Designing a nanobody against an archaeal dodecin domain-containing protein

The target is a dodecin domain-containing protein from Archaea: MAQQTETRTNDQQHTHRTAKVIEIVGSSTHGFEDAIDNALADARSTTRGITGAQVKNMSIECDNGEVTEYKADLKVAFGIERTQEP

The starting nanobody, numbered sequentially along its chain, is: QVQLQESGGGLVQAGGSLRLSCAASGRDSFRVLTGWFRQAPGKEREFVAAIRAFSKRTKYVDSVKGRFTISRDNSKNTVYLEMNSLKPEDTAVYYCGAGDPKDDVSDRPDEYDYWGQGTQVTVSS

The two are predicted to dock like this:
Amino acid sequence: MAQQTETRTNDQQHTHRTAKVIEIVGSSTHGFEDAIDNALADARSTTRGITGAQVKNMSIECDNGEVTEYKADLKVAFGIERTQEP
Amino acid sequence: QVQLQESGGGLVQAGGSLRLSCAASGRDSFRVLTGWFRQAPGKEREFVAAIRAFSKRTKYVDSVKGRFTISRDNSKNTVYLEMNSLKPEDTAVYYCGAGDPKDDVSDRPDEYDYWGQGTQVTVSS
């Protein structure tokens, strides 16, 4: 494991002790669970320390009665707090 | 950083079975795609199988279809490869890799950001 010592003695980290939440919409042509996978991958590219996610909404796009896209709207939690919303 | 640890390799007779494990650990170790590759001496690394974390969509190289099964236990952040009906040509070092490609069950090594050290599988005739 990389040797990153704790910075808890530095008060600049105090603003990260609460949960931070971002909203990300993932999409997939295969299904909602792939859309969730895609949203989490995108969140990881911009945010570290993800501890949980809540699916807020699911929707589909259709063309001529066929589903063309599955979308999942995720509320992704991250931060230094041990308890994050489920 | 993400660390991947393979286990379960060994020596087995042709027709036998092995179960490989790939355990991921470290901060931010979850990835949406985990795959197995293998490399025999003098050959290039070959894709074997991969699985996506939530959808559980899978892909296998044709030579192992029907004999190998990949699975994932998200609670343990561990991916398994059940290898049945093993053949001498399955002999190789097996590596697990992990990455975050979108929407794909990639068989391309450059879509995997982290790799384990490998575990030797030897199938004797």
């Amino acid at each position: 494991m990389a040797q990153q010592t704790e910075t808890r003695t530095n008060d600049q980290q105090h603003t990260h002790r609460t949960a931070k939440v971002i909203e990300i919409v993932g999409s997939s042509t295969h299904g909602f669970e792939d859309a969730i996978d895609n949203a989490l991958a995108d969140a990881r590219s911009t945010t570290r320390g993800i501890t949980g996610a809540q699916v807020k909404n699911m929707s589909i796009e259709c063309d001529n009665g066929e589903v063309t896209e599955y979308k999942a709207d995720l509320k992704v939690a991250f931060g230094i707090e041990r308890t994050q919303e489920p | 950083q993400v660390q991947l640890q393979e286990s379960g390799g060994g020596l087995v007779q042709a027709g036998g079975s092995l179960r490989l494990s790939c355990a991921a650990s470290g901060r931010d170790s979850f990835r949406v795609l985990t795959g197995w590759f293998r490399q025999a001496p003098g050959k290039e690394r070959e894709f074997v199988a991969a699985i996506r974390a939530f959808s559980k969509r899978t892909k296998y190289v044709d030579s192992v279809k029907g004999r190998f099964t990949i699975s994932r236990d998200n609670s343990k952040n561990t991916v398994y490869l059940e290898m049945n009906s093993l053949k001498p040509e399955d002999t190789a070092v097996y590596y697990c890799g992990a990455g975050d490609p979108k929407d794909d069950v990639s068989d391309r090594p450059d879509e995997y950001d982290y790799w384990g050290q490998g575990t030797q599988v030897t199938v004797s005739s």

All structures and binding effects described here are computed predictions, not laboratory measurements.

Problem: What do the CDR2 mutations R52H, F54S and R57N do to the starting nanobody?

Solution: The mutant comes out behind in the prediction, so the start remains the parent sequence, on which new mutants are built. Neither design can be placed reliably on the target, so contacts cannot explain the difference.

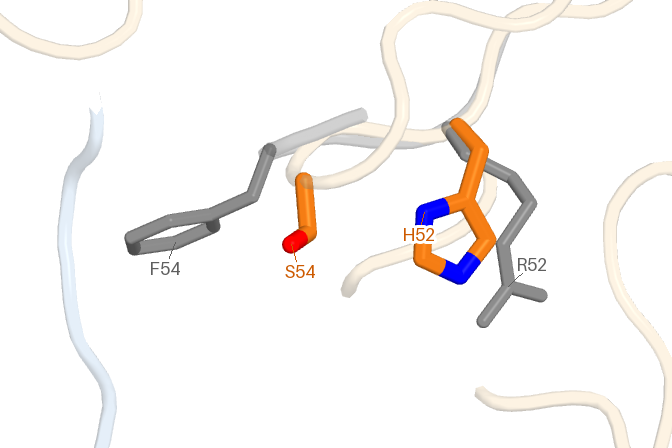
F54S and R52H, with the old binder laid onto the new pose, show old side chains in gray and new in orange; target residues, blue in close-ups, are too distant to draw. Throughout, dashed lines are the polar contacts of just the one model drawn; a bond that most other predictions lack is treated as absent in the text.

Problem: How does F30W in CDR1 fare together with F54N?

Solution: The prediction is about level, and the parent sequence stays. With a larger ring at 30 and a polar amide at 54, the nanobody's placement is still uncertain.

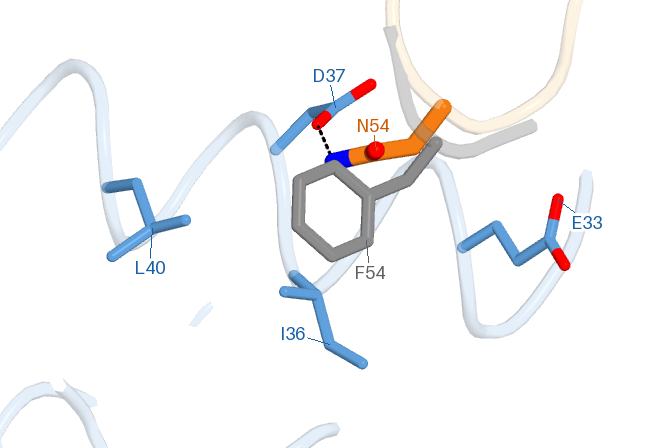
F54N is shown with target Glu33, Ile36, Asp37 and Leu40.

Problem: What follows from D100Y alone, in CDR3?

Solution: The modelled interface improves, and this mutant becomes the parent sequence. The nanobody now adopts a definite position, with its Tyr100 lying against target Arg44 and hydrogen bonding to it. Tyrosine offers arginine both a flat surface and a polar group, which may help settle the loop in this sequence.

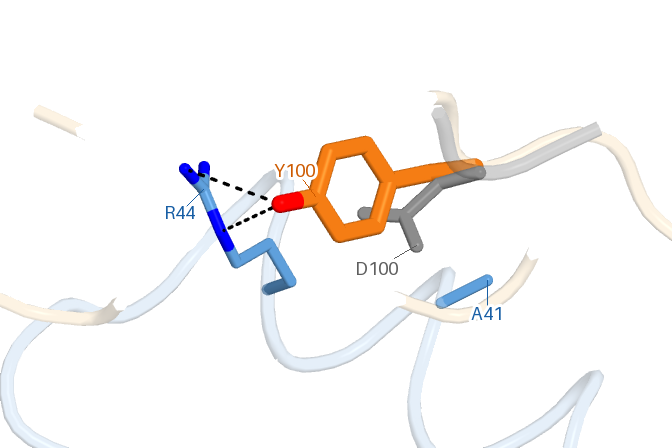
D100Y is shown with target Ala41 and Arg44.

Problem: How does the new parent sequence respond to R52H and A53K in CDR2?

Solution: The mutant falls far behind in the prediction and is discarded. Binder Arg52 forms salt bridges with target Asp34 and Asp37 and a hydrogen bond to Asn38, while binder Ala53 just grazes Asp37. After mutation, no reliable placement remains. Histidine is probably too short and too weakly charged to replace arginine, though lysine may also crowd the site.

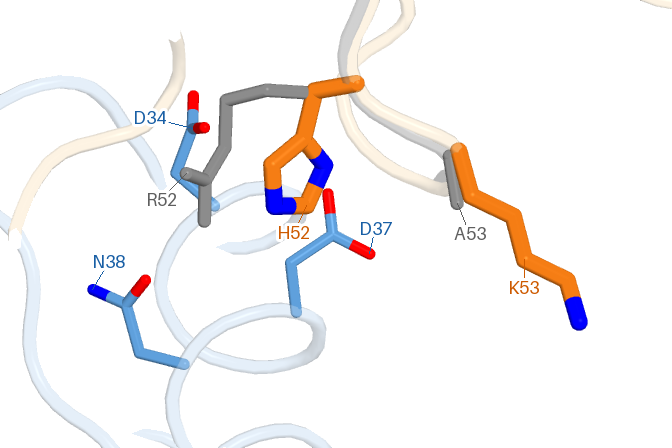
R52H and A53K are laid onto the earlier pose, beside target Asp34, Asp37 and Asn38.

Problem: What if R52H is paired with D28Q in CDR1?

Solution: The modelled interface deteriorates sharply, and the parent sequence stays. The complex again becomes uncertain. Besides altering Arg52, this pair neutralizes binder Asp28, which forms a salt bridge with target Arg48 and a hydrogen bond to the Gly49 backbone. The recurrence of R52H casts suspicion on it, but it is not tested alone.

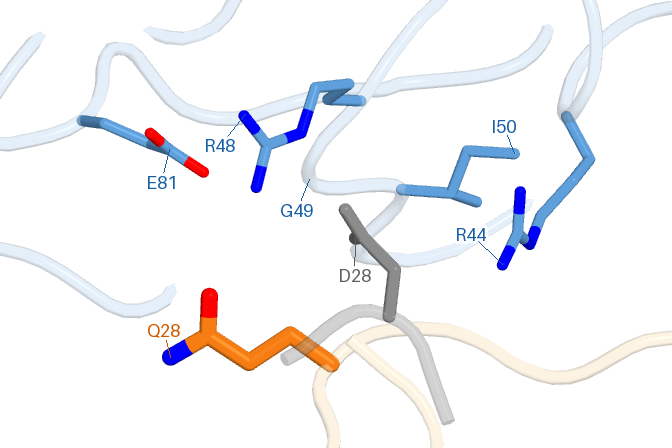
D28Q is laid onto the earlier pose, beside target Arg44, Arg48, Gly49, Ile50 and Glu81.

Problem: Where do F30Y, Y100F and D103G leave the design?

Solution: It comes out behind in the prediction, and the mutations are dropped. Binder Phe30 touches target Leu40, Arg44 and Ile50, whereas Tyr30 keeps only Leu40. Binder Phe100 rests on target Ala41 and Arg44 but lacks the hydroxyl to hydrogen bond. In CDR3, Gly103 gives up the side-chain hydrogen bonds of Asp103 to target Ser28, Asn38 and the Thr29 backbone, retaining only a backbone bond to Asn38. Any of these losses could contribute.

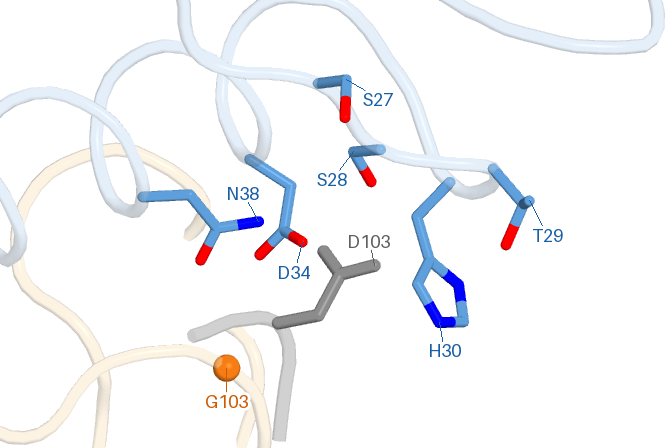
D103G is shown with target Ser27, Ser28, Thr29, His30, Asp34 and Asn38.

Problem: What is the effect of F30R with A53Y?

Solution: The prediction puts this mutant far behind, and it is set aside. It has no dependable position on the target. Arginine brings a charge to where binder Phe30 meets the hydrophobic Leu40 and Ile50 and the positive Arg44 of the target, while tyrosine adds bulk near target Asp37. Either could be disruptive.

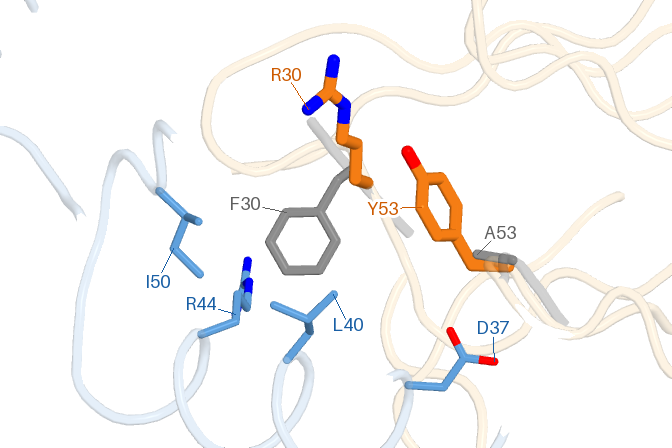
F30R and A53Y are shown with target Asp37, Leu40, Arg44 and Ile50.

Problem: How do R31N in CDR1 and F54I in CDR2 fare?

Solution: The mutant comes out ahead in the prediction, and both mutations are kept. Binder Ile54 preserves phenylalanine's contacts with target Glu33 and Ile36 and its backbone bond to Asp37, and now also packs against Asp37. That aspartate gains contact with binder Arg52 and a hydrogen bond from binder Ser55, suggesting that the branched side chain seats the loop better on the helix. Position 31 has no consistent contact before or after, but removing a positive charge near target Arg44 may help too.

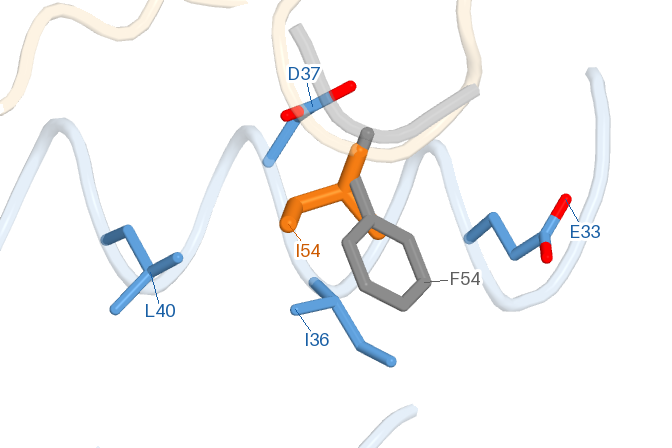
F54I is shown with target Glu33, Ile36, Asp37 and Leu40.

Problem: What happens when F30W accompanies R57T?

Solution: The modelled interface deteriorates, so neither is kept. Binder Trp30 touches target Leu40, just as Phe30 now does. Binder Arg57, however, hydrogen bonds to target His30 and forms a salt bridge with Asp34, while the short, neutral Thr57 scarcely reaches Asp34. The salt bridge from binder Arg52 to target Asp37 also disappears. Position 57 seems the likelier cause.

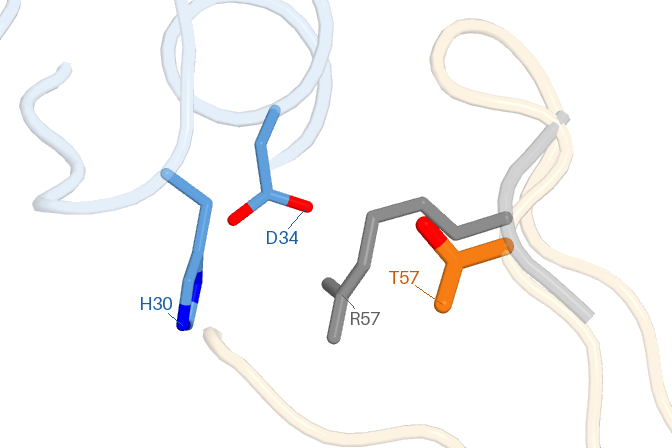
R57T is shown with target His30 and Asp34.

Problem: What do K102Y and E111D do in CDR3?

Solution: The modelled interface improves, giving a new parent sequence. Binder Tyr102 still lies against target Asn38 and Asp42, but trades lysine's salt bridge with Asp42 for a hydrogen bond to the target's Ser27 backbone. Neighbouring binder Asp103 gains contacts with target Thr29 and Asn38, so the loop may fit more closely. Position 111 has no lasting contact in either form, though an indirect effect is possible.

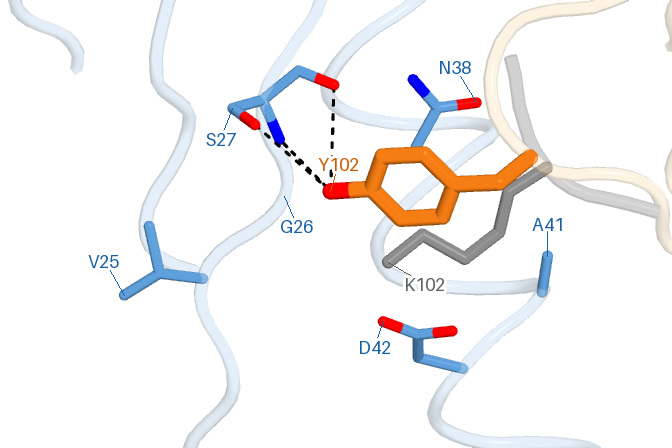
K102Y is shown with target Val25, Gly26, Ser27, Asn38, Ala41 and Asp42.

Problem: How does CDR2 take the mutations A53N and R57Q?

Solution: The mutant lands far behind in the prediction and is dropped. Binder Asn53, like alanine, only brushes target Asp37. Binder Gln57 makes glancing contact with target His30 and Asp34, without arginine's salt bridge. Glutamine is fairly long and polar, so the result suggests that arginine's charge or extra reach matters.

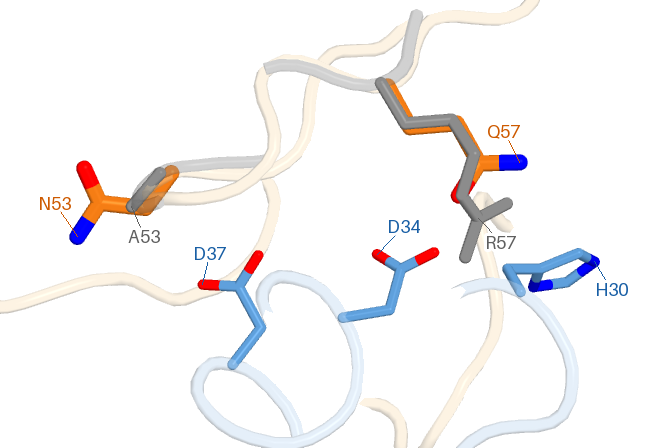
R57Q and A53N are shown with target His30, Asp34 and Asp37.

Problem: What does V32P alone do in CDR1?

Solution: The modelled interface deteriorates, and valine stays. Binder Val32 sits against Asp37, Leu40 and Ala41 on the target helix, while Pro32 reaches only Ala41. Binder Phe30 gains a backbone hydrogen bond to target Arg44, but binder Tyr114 loses its bond there. Proline probably covers this patch less well and may reshape the loop.

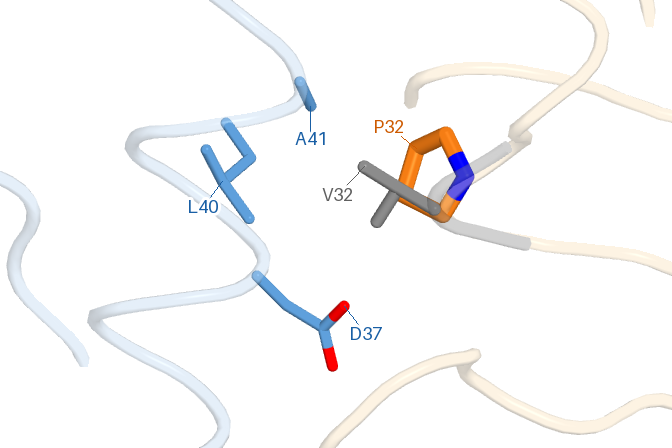
V32P is shown with target Asp37, Leu40 and Ala41.

Problem: How does a mutant with Y100T and D103R compare?

Solution: It comes out behind in the prediction, leaving the parent sequence in place. Binder Thr100 still touches target Arg44 but loses the hydrogen bond and the Ala41 contact. Binder Arg103 merely skims target Asn38, giving up aspartate's bonds to Ser28, Thr29 and Asn38. Aspartate lies near the like charge of target Asp34, yet its hydrogen bonds appear to outweigh that repulsion.

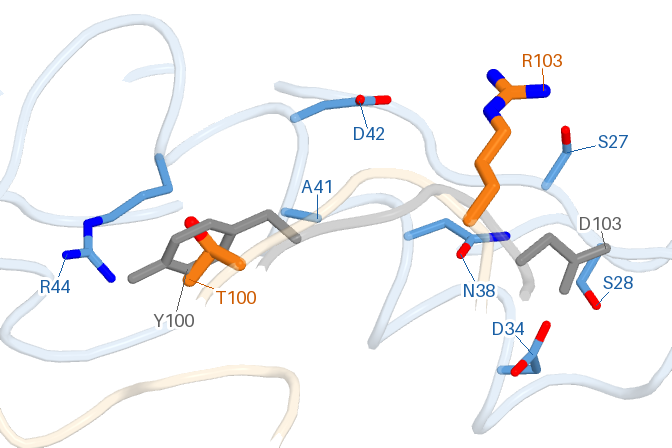
D103R and Y100T are shown with target Ser27, Ser28, Asp34, Asn38, Ala41, Asp42 and Arg44.

Problem: What comes of combining S55T with Y100L?

Solution: The modelled interface deteriorates severely, and both are discarded. The nanobody no longer has a credible placement. Binder Ser55 nestles against target Glu33 and Asp34 and hydrogen bonds to Asp34 and Asp37, so threonine's extra methyl may not fit. Leucine, meanwhile, cannot reproduce the hydrogen bond from binder Tyr100 to target Arg44. The two effects cannot be separated.

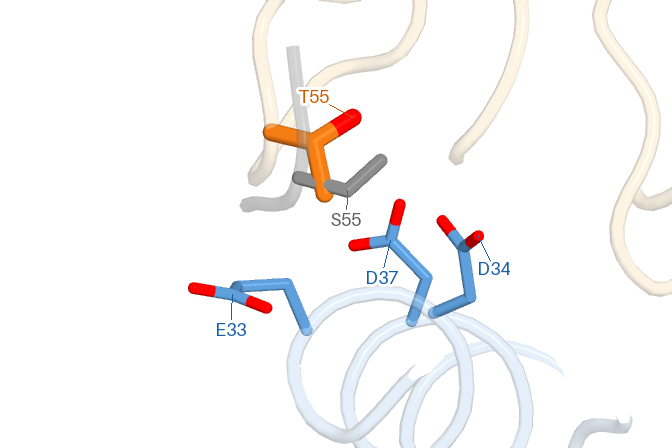
S55T is shown with target Glu33, Asp34 and Asp37.

Problem: How does I54H fare by itself?

Solution: The prediction places it behind, so isoleucine remains. Binder His54 adds a hydrogen bond to target Asp37 but loses contact with Glu33 and Ile36. Binder Ser55 also loses packing, and binder Arg52 its salt bridge to Asp37. Nonpolar fit seems worth more here than an added polar bond.

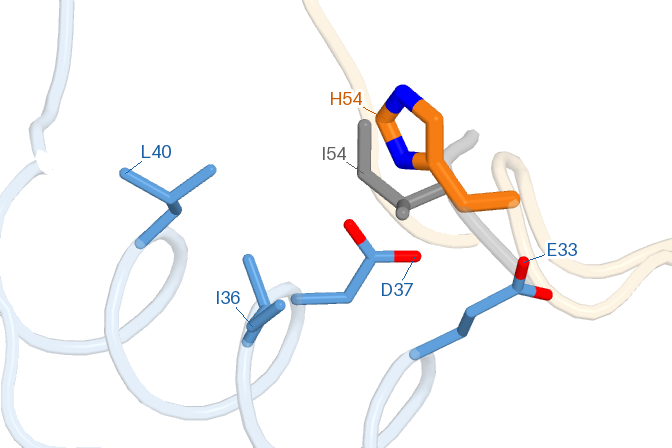
I54H is shown with target Glu33, Ile36, Asp37 and Leu40.

Problem: What happens when CDR3 receives Y100D, P101S and Y102D together?

Solution: The mutant comes out ahead in the prediction and becomes the parent sequence. Binder Asp100 keeps the contacts with target Ala41 and Arg44 and forms a salt bridge with the latter, which also gains hydrogen bonds from binder Asn31 and the Phe30 backbone. Binder Ser101, like proline, makes only light contact, and Asp102 loses most of tyrosine's interactions. The gains around Arg44 may outweigh this and other losses, including its bond to binder Tyr114. Asp100 is the starting residue, so its value apparently depends on its surroundings.

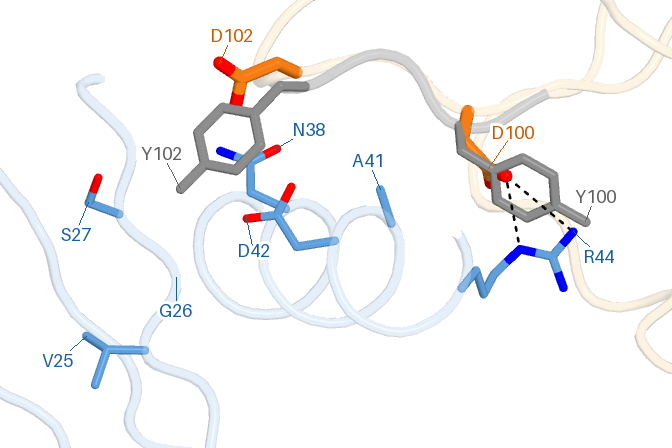
Y100D and Y102D are shown with target Val25, Gly26, Ser27, Asn38, Ala41, Asp42 and Arg44.

Problem: What is the result of N31Y with R57L?

Solution: The mutant drops far behind in the prediction and is not kept. Its position on the target becomes uncertain. Tyrosine replaces binder Asn31, now hydrogen bonded to target Arg44, and leucine cannot supply the salt bridge from binder Arg57 to target Asp34. The latter fits the other replacements at 57, although both mutations may contribute.

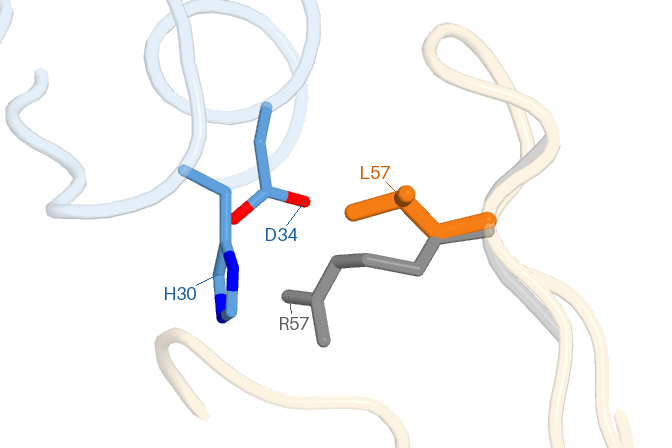
R57L is shown with target His30 and Asp34.

The best design overall carries R31N, F54I, P101S, K102D and E111D relative to the start, and comes out far ahead of it, with a confidently predicted interface: QVQLQESGGGLVQAGGSLRLSCAASGRDSFNVLTGWFRQAPGKEREFVAAIRAISKRTKYVDSVKGRFTISRDNSKNTVYLEMNSLKPEDTAVYYCGAGDSDDDVSDRPDDYDYWGQGTQVTVSS

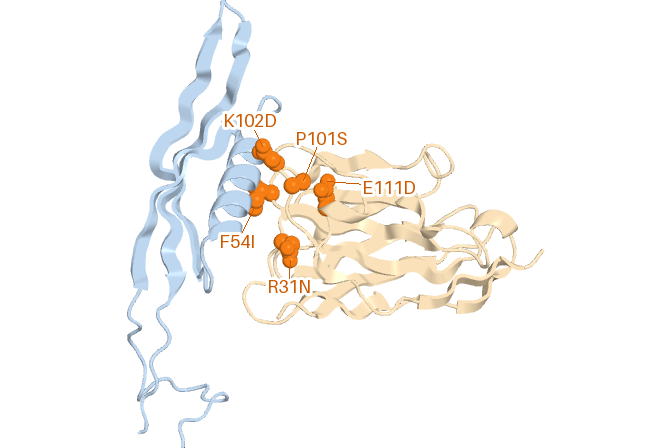
The whole final complex shows the target in pale blue and the binder in pale orange, with side chains that differ from the start as orange spheres.

The predictions favor a binder that matches the charges along the target helix from Glu33 to Arg44. At the acidic end, they favor arginines at binder positions 52 and 57 to pair with target Asp34, and a small hydrogen-bonding serine at 55. Branched hydrophobic side chains suit positions 54 and 32, where isoleucine covers target Ile36 and valine covers Leu40 and Ala41. At the basic end, binder Asp100 and Asn31 engage target Arg44, and binder Asp28 bonds to the backbone of the following loop. Tyrosine also serves at 100 in an earlier context, suggesting a need for a polar group that reaches Arg44. Binder Asp103 supplies hydrogen bonds to target Ser28, Thr29 and Asn38.

The predictions disfavor proline at binder position 32 and histidine at 54, each tested alone. With less certainty, because the mutations come in groups, they also argue against replacing Arg52, Arg57 or Asp103, enlarging Ala53 or Ser55, and putting a positive charge in place of Phe30.